The target was a bacterial EAL domain-containing protein: MKKMSVAYLKIDGMFIKDIVVDKVSYTMVKSINEIGKVMGLKTIAEFVENEKILQVLQEIGVDYAQGYHIHKPEAL

The starting antibody Fv, with heavy (HC) and light (LC) chains each numbered sequentially, was: VH: QVQLQESGPGLVAPSQSLSITCTVSGFSITDEFFNWVRQPPGKGLEWLGMILIFDFTSYNSALKSRLSISKDNSKSQVFLKMNSLHTDDTARYYCARKYLGGSDYWGQGTTLTVSS VL: DIVLTQSPASLSASVGETVTITCRASGNIRNRLAWYQQKQGKSPQLLVYYASNLADGVPSRFSGSGSGTQYSLKINSLQPEDFGSYYCQHSYRGLSTFGGGTKLEIK

Here is the predicted structure of the unmutated complex.
Amino acid sequence: MKKMSVAYLKIDGMFIKDIVVDKVSYTMVKSINEIGKVMGLKTIAEFVENEKILQVLQEIGVDYAQGYHIHKPEAL
Amino acid sequence: QVQLQESGPGLVAPSQSLSITCTVSGFSITDEFFNWVRQPPGKGLEWLGMILIFDFTSYNSALKSRLSISKDNSKSQVFLKMNSLHTDDTARYYCARKYLGGSDYWGQGTTLTVSS
Amino acid sequence: DIVLTQSPASLSASVGETVTITCRASGNIRNRLAWYQQKQGKSPQLLVYYASNLADGVPSRFSGSGSGTQYSLKINSLQPEDFGSYYCQHSYRGLSTFGGGTKLEIK
Repeated sequence: MKKMSVAYLKIDGMFIKDIVVDKVSYTMVKSINEIGKVMGLKTIAEFVENEKILQVLQEIGVDYAQGYHIHKPEAL
Repeated sequence: QVQLQESGPGLVAPSQSLSITCTVSGFSITDEFFNWVRQPPGKGLEWLGMILIFDFTSYNSALKSRLSISKDNSKSQVFLKMNSLHTDDTARYYCARKYLGGSDYWGQGTTLTVSS
Repeated sequence: DIVLTQSPASLSASVGETVTITCRASGNIRNRLAWYQQKQGKSPQLLVYYASNLADGVPSRFSGSGSGTQYSLKINSLQPEDFGSYYCQHSYRGLSTFGGGTKLEIK
């Protein structure tokens, strides 16, 4: 059985930073994540700065997160 | 001191509606998430629904048409409404704060009996 | 919807024994699994979140493990206060369910 490559969908940090204070940003991230699931892509949230943002991303079901500056993605 | 306290009608006739209020003290509920859970006598826990960021809600699919969850941040209250009650809705009803992957603060629950 | 199958439904054990309770999910829940203890007449209390993280104040004799569809709660060296009911719960993508529960009784 051949190993399949996993393609990723990055969610821009501009949407992530406001996810807990701006309903439009929250709704955008949720929609992008659902598109990723439908397309069989793993989702990565950029510039995750604090624990409340992380909690919201986990509830949405985002697959990976990167910290305050560009780092290797960590599974959620 | 953190406290969640449910209050409801106690006894309701079939086909009527339930309103339960969860009053929260010890922390601000503005950015907090909550689960509603019930437990029929002698039975297990059943998830009813949740309220999340910006008051987005999600419900148990079998009960969705009968449930409504809301909150009032200024009163520190979370609300559960359930329409078209059946005798099978007899249970203890809990509110709980959803935190990370679980519910870390629970109320003591309030008992609802649905009987003619 | 995800169904959680919890086993055993009831279990008798003595103080000092080690017990394991299992929770099987009908689909992959990506470690979004919590364990609760409920003593008779009391509200549930969180033991474990995200499959393996101990909640604050929970004794280290409790541990959670598993991934994908198979999860376990292990209680080492049972104490008198550990007898009661145990529930698993998943919470993933805006939906949640509980397992059917396990009643742990003193032998």

All structures and binding effects here were computed, not measured.

The first candidate carried HC D31->T/F54->L/F56->Y. D31 had grazed target K52, F54 had covered target V20 through K23 and Y26, and F56 had rested against K23 and Y26. With these mutations, predicted binding was compromised. No reliable pose emerged, though shrinking F54 may have cost packing. The start remained the working design.

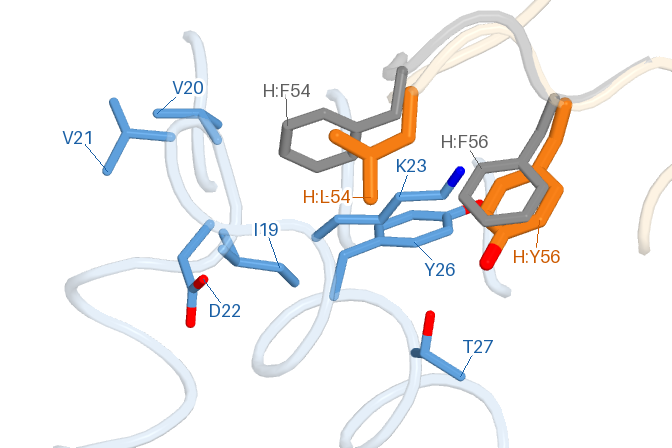
HC F54->L/F56->Y overlaid on the earlier pose near target K23 and Y26, with old side chains gray, new ones orange and target residues blue. Throughout, dashed lines are the polar contacts of just the one model drawn; only those that persist from model to model count as bonds in the text.

Next came HC I53->L with LC R30->S. I53 had touched target Y26, while R30, close to like-charged target K37, had salt-bridged D63 and hydrogen-bonded to the D63 and L76 backbones. The model expected diminished binding. The pose was uncertain, leaving the loss of arginine's bonds a tentative explanation.

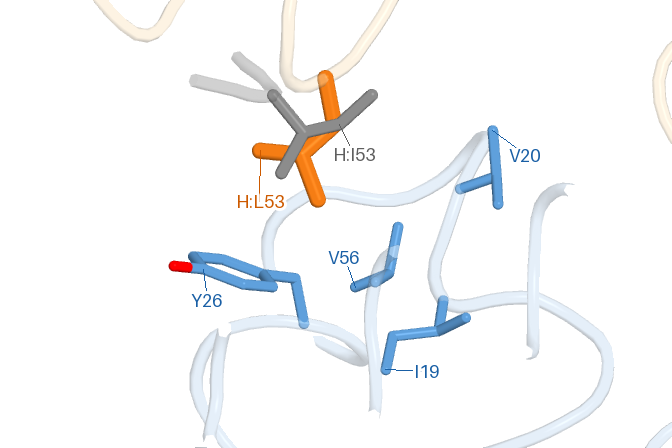
HC I53->L near target V20, Y26 and V56.

HC D31->E with LC R30->L altered the residues beside target K52 and D63. Computationally, this candidate compared unfavorably with the working design. It could not be placed confidently, but leucine offered no substitute for arginine's polar bonds.

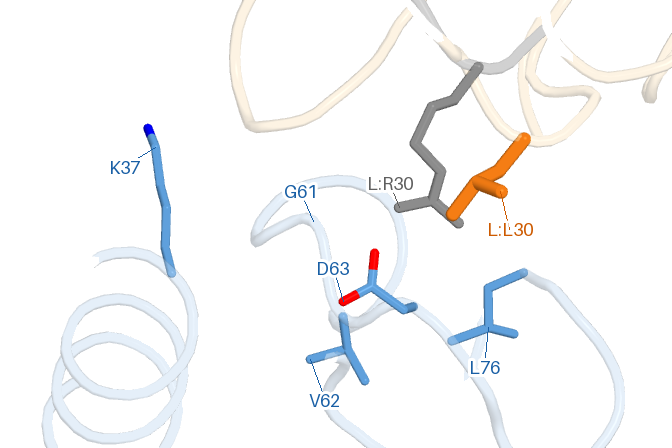
LC R30->L near target K37, D63 and L76.

LC R30->N/Y50->H/R93->Q replaced the partners of target D63, Q58 and E34, respectively. Binding would probably suffer, the model indicated. No dependable structure showed why, although removing salt bridges was a plausible cost.

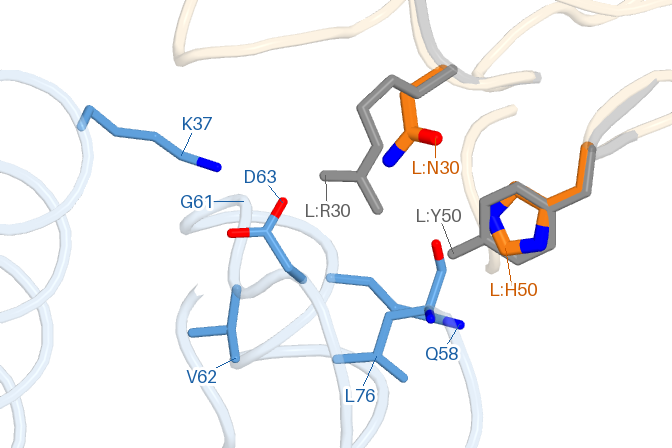
LC R30->N/Y50->H overlaid on the earlier pose near target Q58 and D63.

HC K98->R with LC R30->Y/R32->Q changed the lysine paired with target E59 and the arginines bonded to the target's L76 backbone. Given these mutations, weaker binding was expected. The geometry was unresolved, so contacts offered no explanation.

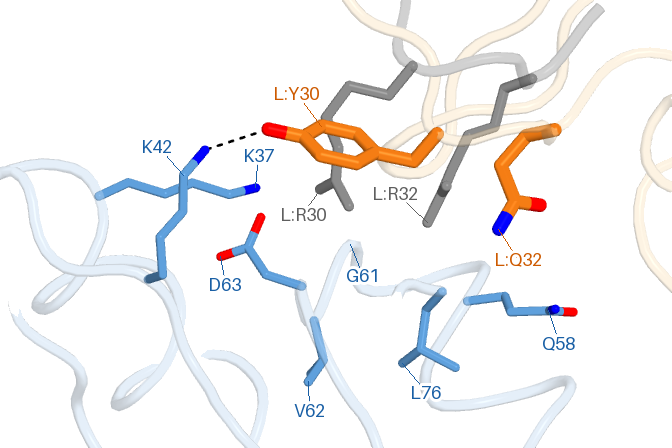
LC R30->Y/R32->Q near target D63 and L76.

Another candidate combined HC Y99->T with LC Y92->R/R93->N. Y99 had hydrogen-bonded to target E51, Y92 had brushed target K37 and G61, and R93 had bridged to target E34 while lying against K37. Computationally, it bound far more favorably and became the working design.

LC R92 now salt-bridged target D63 and bonded to the G61 and V62 backbones, while LC N93 bonded to target K37 and, backbone to backbone, Q58. HC T99 only grazed target Q55, but HC M50 gained packing against E59, and HC L100 against E51 and L54. LC Y50 let go of Q58. Moving a positive charge away from K37 and toward D63 plausibly helped, though no mutation was tested alone.

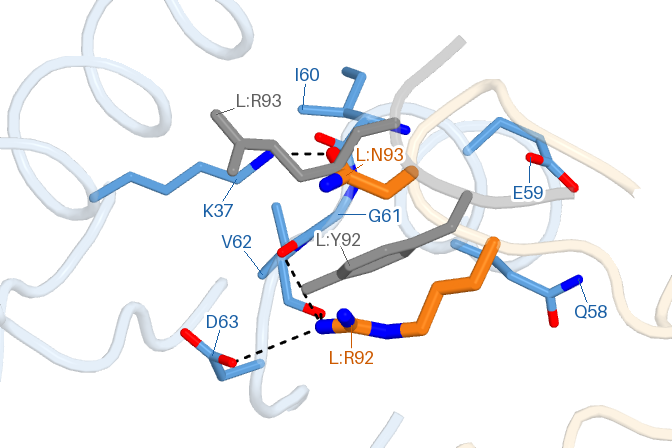
LC Y92->R/R93->N near target K37, G61 and D63.

In HC D31->G/G101->S, the original aspartate had made a backbone hydrogen bond with target K52, and G101 had skimmed target Q58. Predicted binding declined. The K52 bond survived, but S101 found no steady partner, and contacts with target E59, V20 and the D63 backbone were lost elsewhere, suggesting a shifted fit.

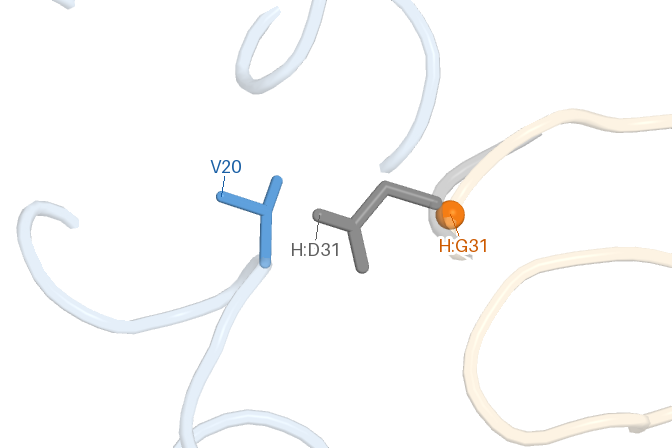
HC D31->G near target V20.

HC I53->V with LC R30->Y changed a residue nestled against target V20, Y26 and V56 and another bonded to target D63. The model expected essentially unaltered binding, and the working design stayed. Valine kept the same partners, while tyrosine leaned on target A75. The R30 salt bridge seemed dispensable now, perhaps because LC R92 also paired with D63.

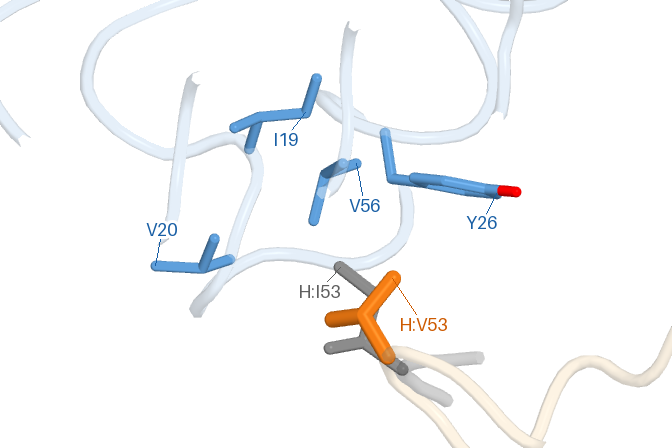
HC I53->V near target V20, Y26 and V56.

HC D31->W came with LC S91->M. D31 had bonded to target K52, and S91 to target Q58 and E59. In the calculation, this candidate bound far less favorably. No trustworthy pose was found; either bulky replacement may have crowded the interface.

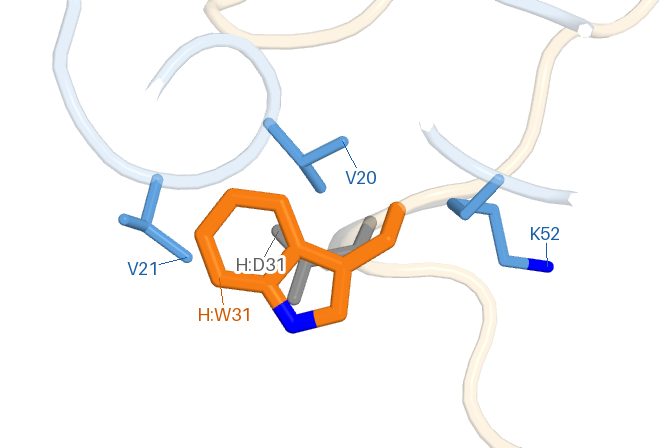
HC D31->W near target V20, V21 and K52.

HC D31->G/I53->V with LC R30->N regrouped earlier mutations at residues contacting target K52, the V20/Y26/V56 patch and D63. Binding was predicted to improve, and all three were carried forward. G31 only brushed K52, V53 preserved its packing, and N30 hydrogen-bonded to the target backbone at A75 and L76. A short amide may have suited that backbone, but both R30->N and D31->G had appeared in losing candidates, so any benefit probably depended on context.

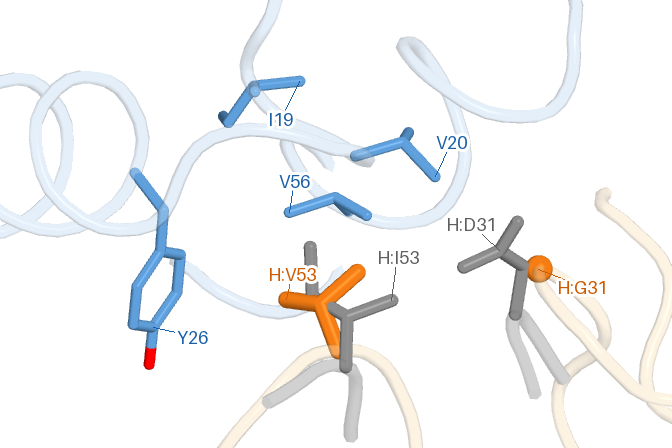
HC D31->G/I53->V near target V20, Y26 and V56.

HC G31->Y with LC S91->N/R92->S followed. G31 had grazed target K52, S91 had bonded to target Q58 and E59, and R92 had engaged target Q58, V62, D63 and L76. The model expected reduced binding. Y31 added packing against target V20 and V21, but neither new LC residue held a steady contact, and those losses apparently outweighed the gain.

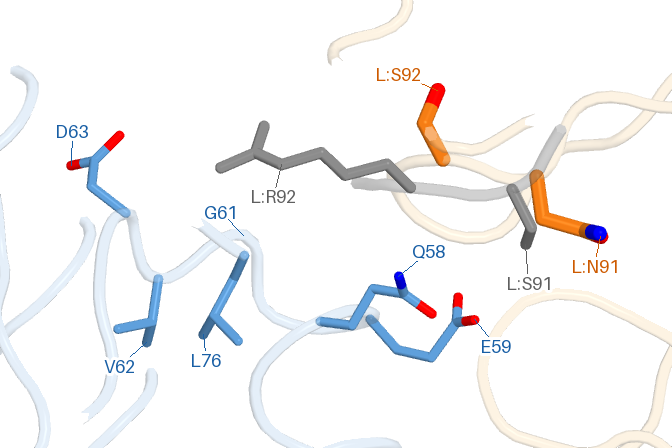
LC S91->N/R92->S near target Q58, E59 and D63.

HC K98->V/L100->I with LC R92->Q replaced the salt-bridge partners of target E59 and D63, plus a leucine lying across target E51, L54, Q55 and Q58. Computationally, it fell far behind the working design. The pose was unreliable, but removing positive charges opposite acidic residues was a likely contributor.

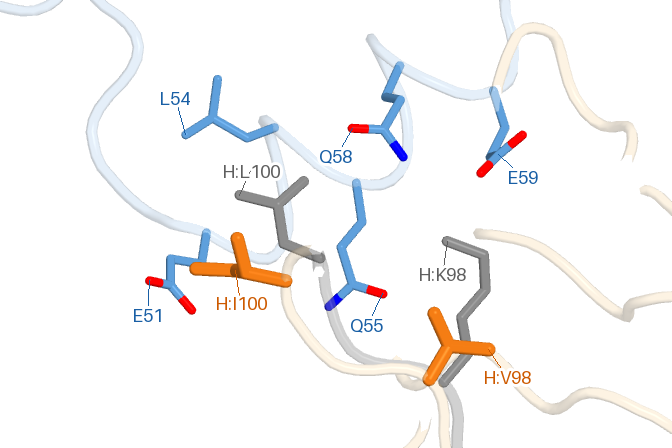
HC K98->V/L100->I overlaid on the earlier pose near target L54, Q55 and E59.

HC D55->S/L100->V changed that same leucine and an aspartate that had skimmed target K23 and Y26. Predicted binding was about the same, and neither mutation was kept. S55 had no lasting contact, while V100 still covered target E51, L54 and Q55 and made a backbone hydrogen bond with Q58. A smaller nonpolar residue seemed sufficient on this helix.

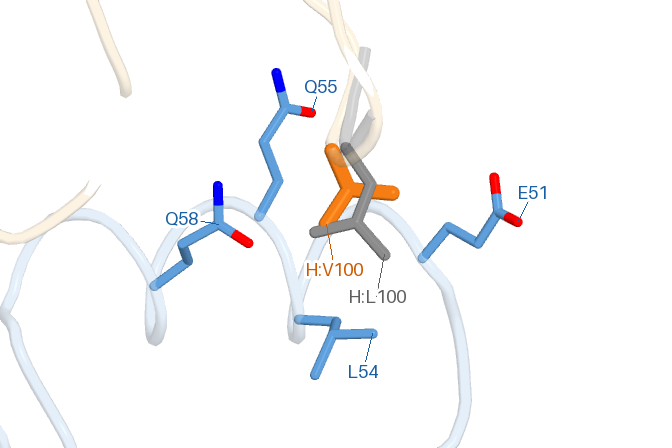
HC L100->V near target E51, L54, Q55 and Q58.

HC L100->R with LC R32->K altered the leucine again, along with an arginine that had engaged target Q58, A75 and L76. The model anticipated diminished binding. R100 salt-bridged target E51 and retained much of the packing, but K32 kept only the A75 backbone bond. The new charge pair may not have repaid the loss of the broader contacts made by R32's flat guanidinium group.

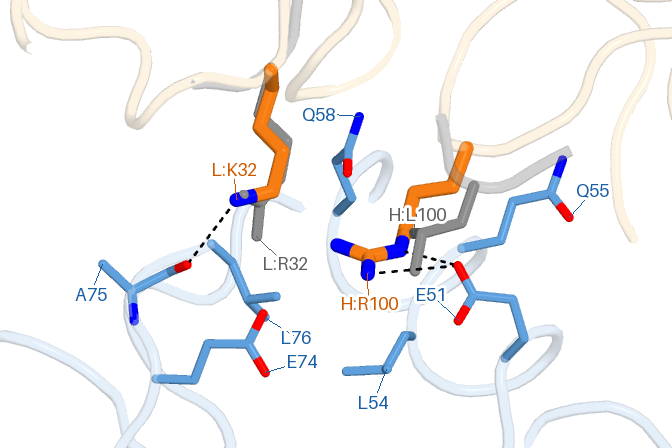
HC L100->R and LC R32->K near target E51, Q58 and A75.

In HC L52->I/F56->D, the leucine had rested against target V56 and E59, and the phenylalanine against target Y26, E59 and I60. Computationally, this candidate compared favorably and became the working design. I52 made only glancing contact, whereas D56 lay against target Y26, hydrogen-bonded to it and salt-bridged target K30. Supplying polar partners there probably helped, although the two mutations were never separated.

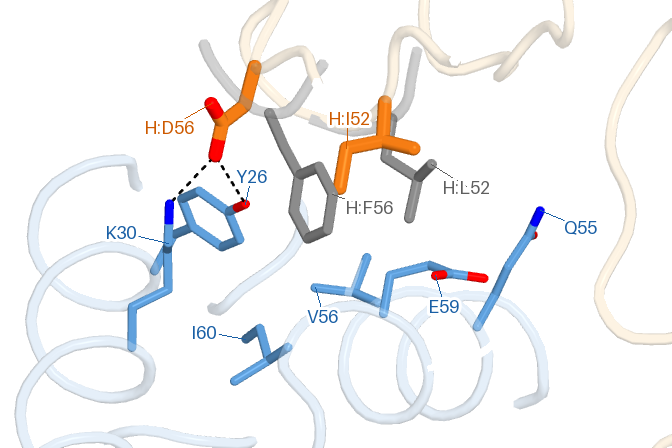
HC L52->I/F56->D near target Y26, K30 and E59.

HC F54->I with LC N30->V replaced the ring spanning target V20 through K23 and Y26, and the amide contacting target A75 and L76. Binding was predicted to be severely compromised. I54 no longer reached V21 or D22, V30 lost the L76 backbone bond, and HC V53 slipped off Y26. Both the smaller packing surface and the missing amide may have mattered.

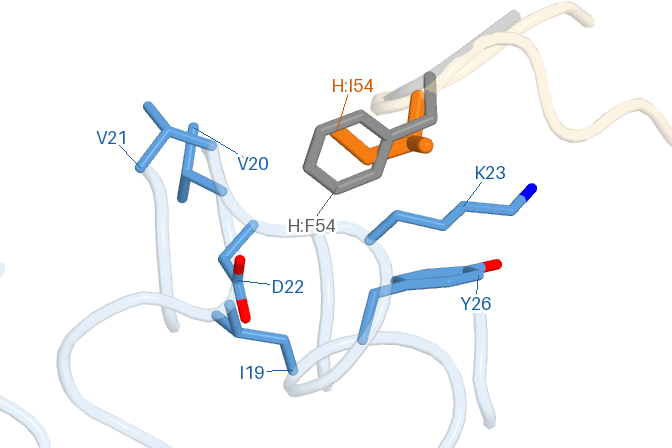
HC F54->I near target V20 through K23 and Y26.

LC S91->G/G94->D changed a serine bonded to target Q58 and E59 and a glycine whose backbone held E59. The model expected greatly diminished binding. G91 had no stable contact, D94 kept only the backbone-to-backbone bond, and LC R92 lost contacts with target Q58 and G61. Losing the hydroxyl and placing an acid near E59 may together have unsettled the loop.

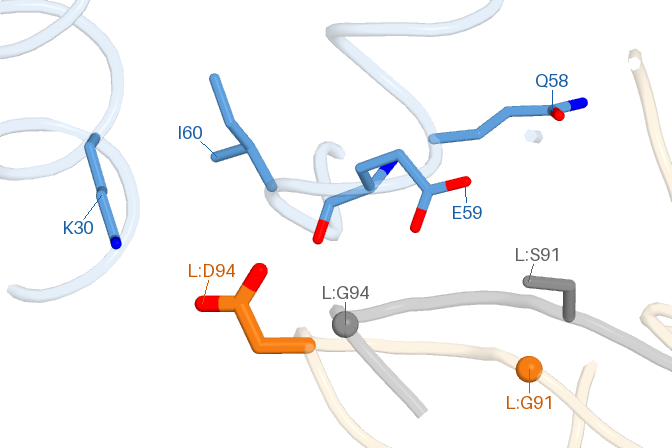
LC S91->G/G94->D near target Q58 and E59.

HC G31->L/I52->F enlarged a residue with a backbone bond to target K52 and another that had brushed target Y26 and E59. Computed binding compared unfavorably with the working design. L31 retained the bond and F52 settled against Y26 and E59, so the contacts did not explain the decline.

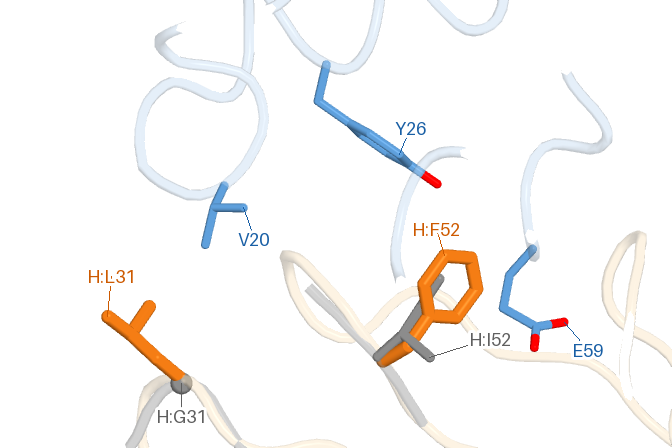
HC G31->L/I52->F near target V20, Y26 and E59.

The best design overall carried HC D31->G/L52->I/I53->V/F56->D/Y99->T and LC R30->N/Y92->R/R93->N. It had a confidently modelled interface and was predicted to bind far better than the start.

Its sequence was: VH: QVQLQESGPGLVAPSQSLSITCTVSGFSITGEFFNWVRQPPGKGLEWLGMIIVFDDTSYNSALKSRLSISKDNSKSQVFLKMNSLHTDDTARYYCARKTLGGSDYWGQGTTLTVSS VL: DIVLTQSPASLSASVGETVTITCRASGNINNRLAWYQQKQGKSPQLLVYYASNLADGVPSRFSGSGSGTQYSLKINSLQPEDFGSYYCQHSRNGLSTFGGGTKLEIK

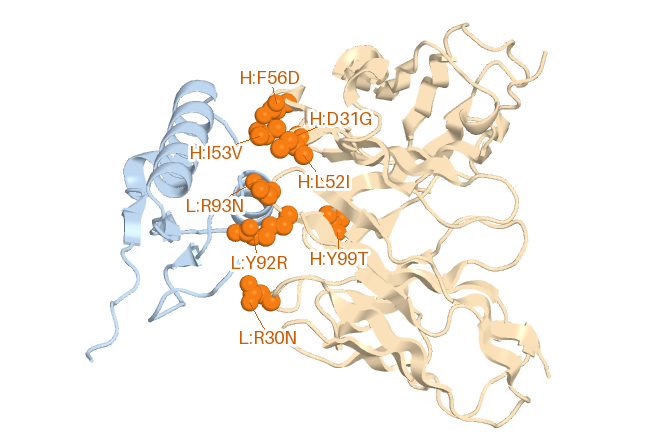
The final complex, with the target pale blue, the binder pale orange and side chains differing from the start as orange spheres.

Taken together, the predictions favored nonpolar packing bordered by matched charges. The packing came from aromatic HC F54 and aliphatic HC V53 around target V20 and Y26, with HC F33, M50 and leucine or valine at HC 100 along the target's E51 to E59 helix. Acidic HC E32 and D56 faced target K52 and K30, while basic HC K98 and LC R92 faced target E59 and D63.

The predictions also favored a hydrogen-bonding LC: small S91 and G94 at target Q58 and E59, R32 at Q58, and amides at positions 30 and 93 for the target's L76 backbone and K37. They disfavored candidates that shrank HC F54, neutralized HC K98 or LC R92, replaced LC S91, put an acid at LC 94 or added bulk at HC 31, although each of these warnings rested on mutations made in combination.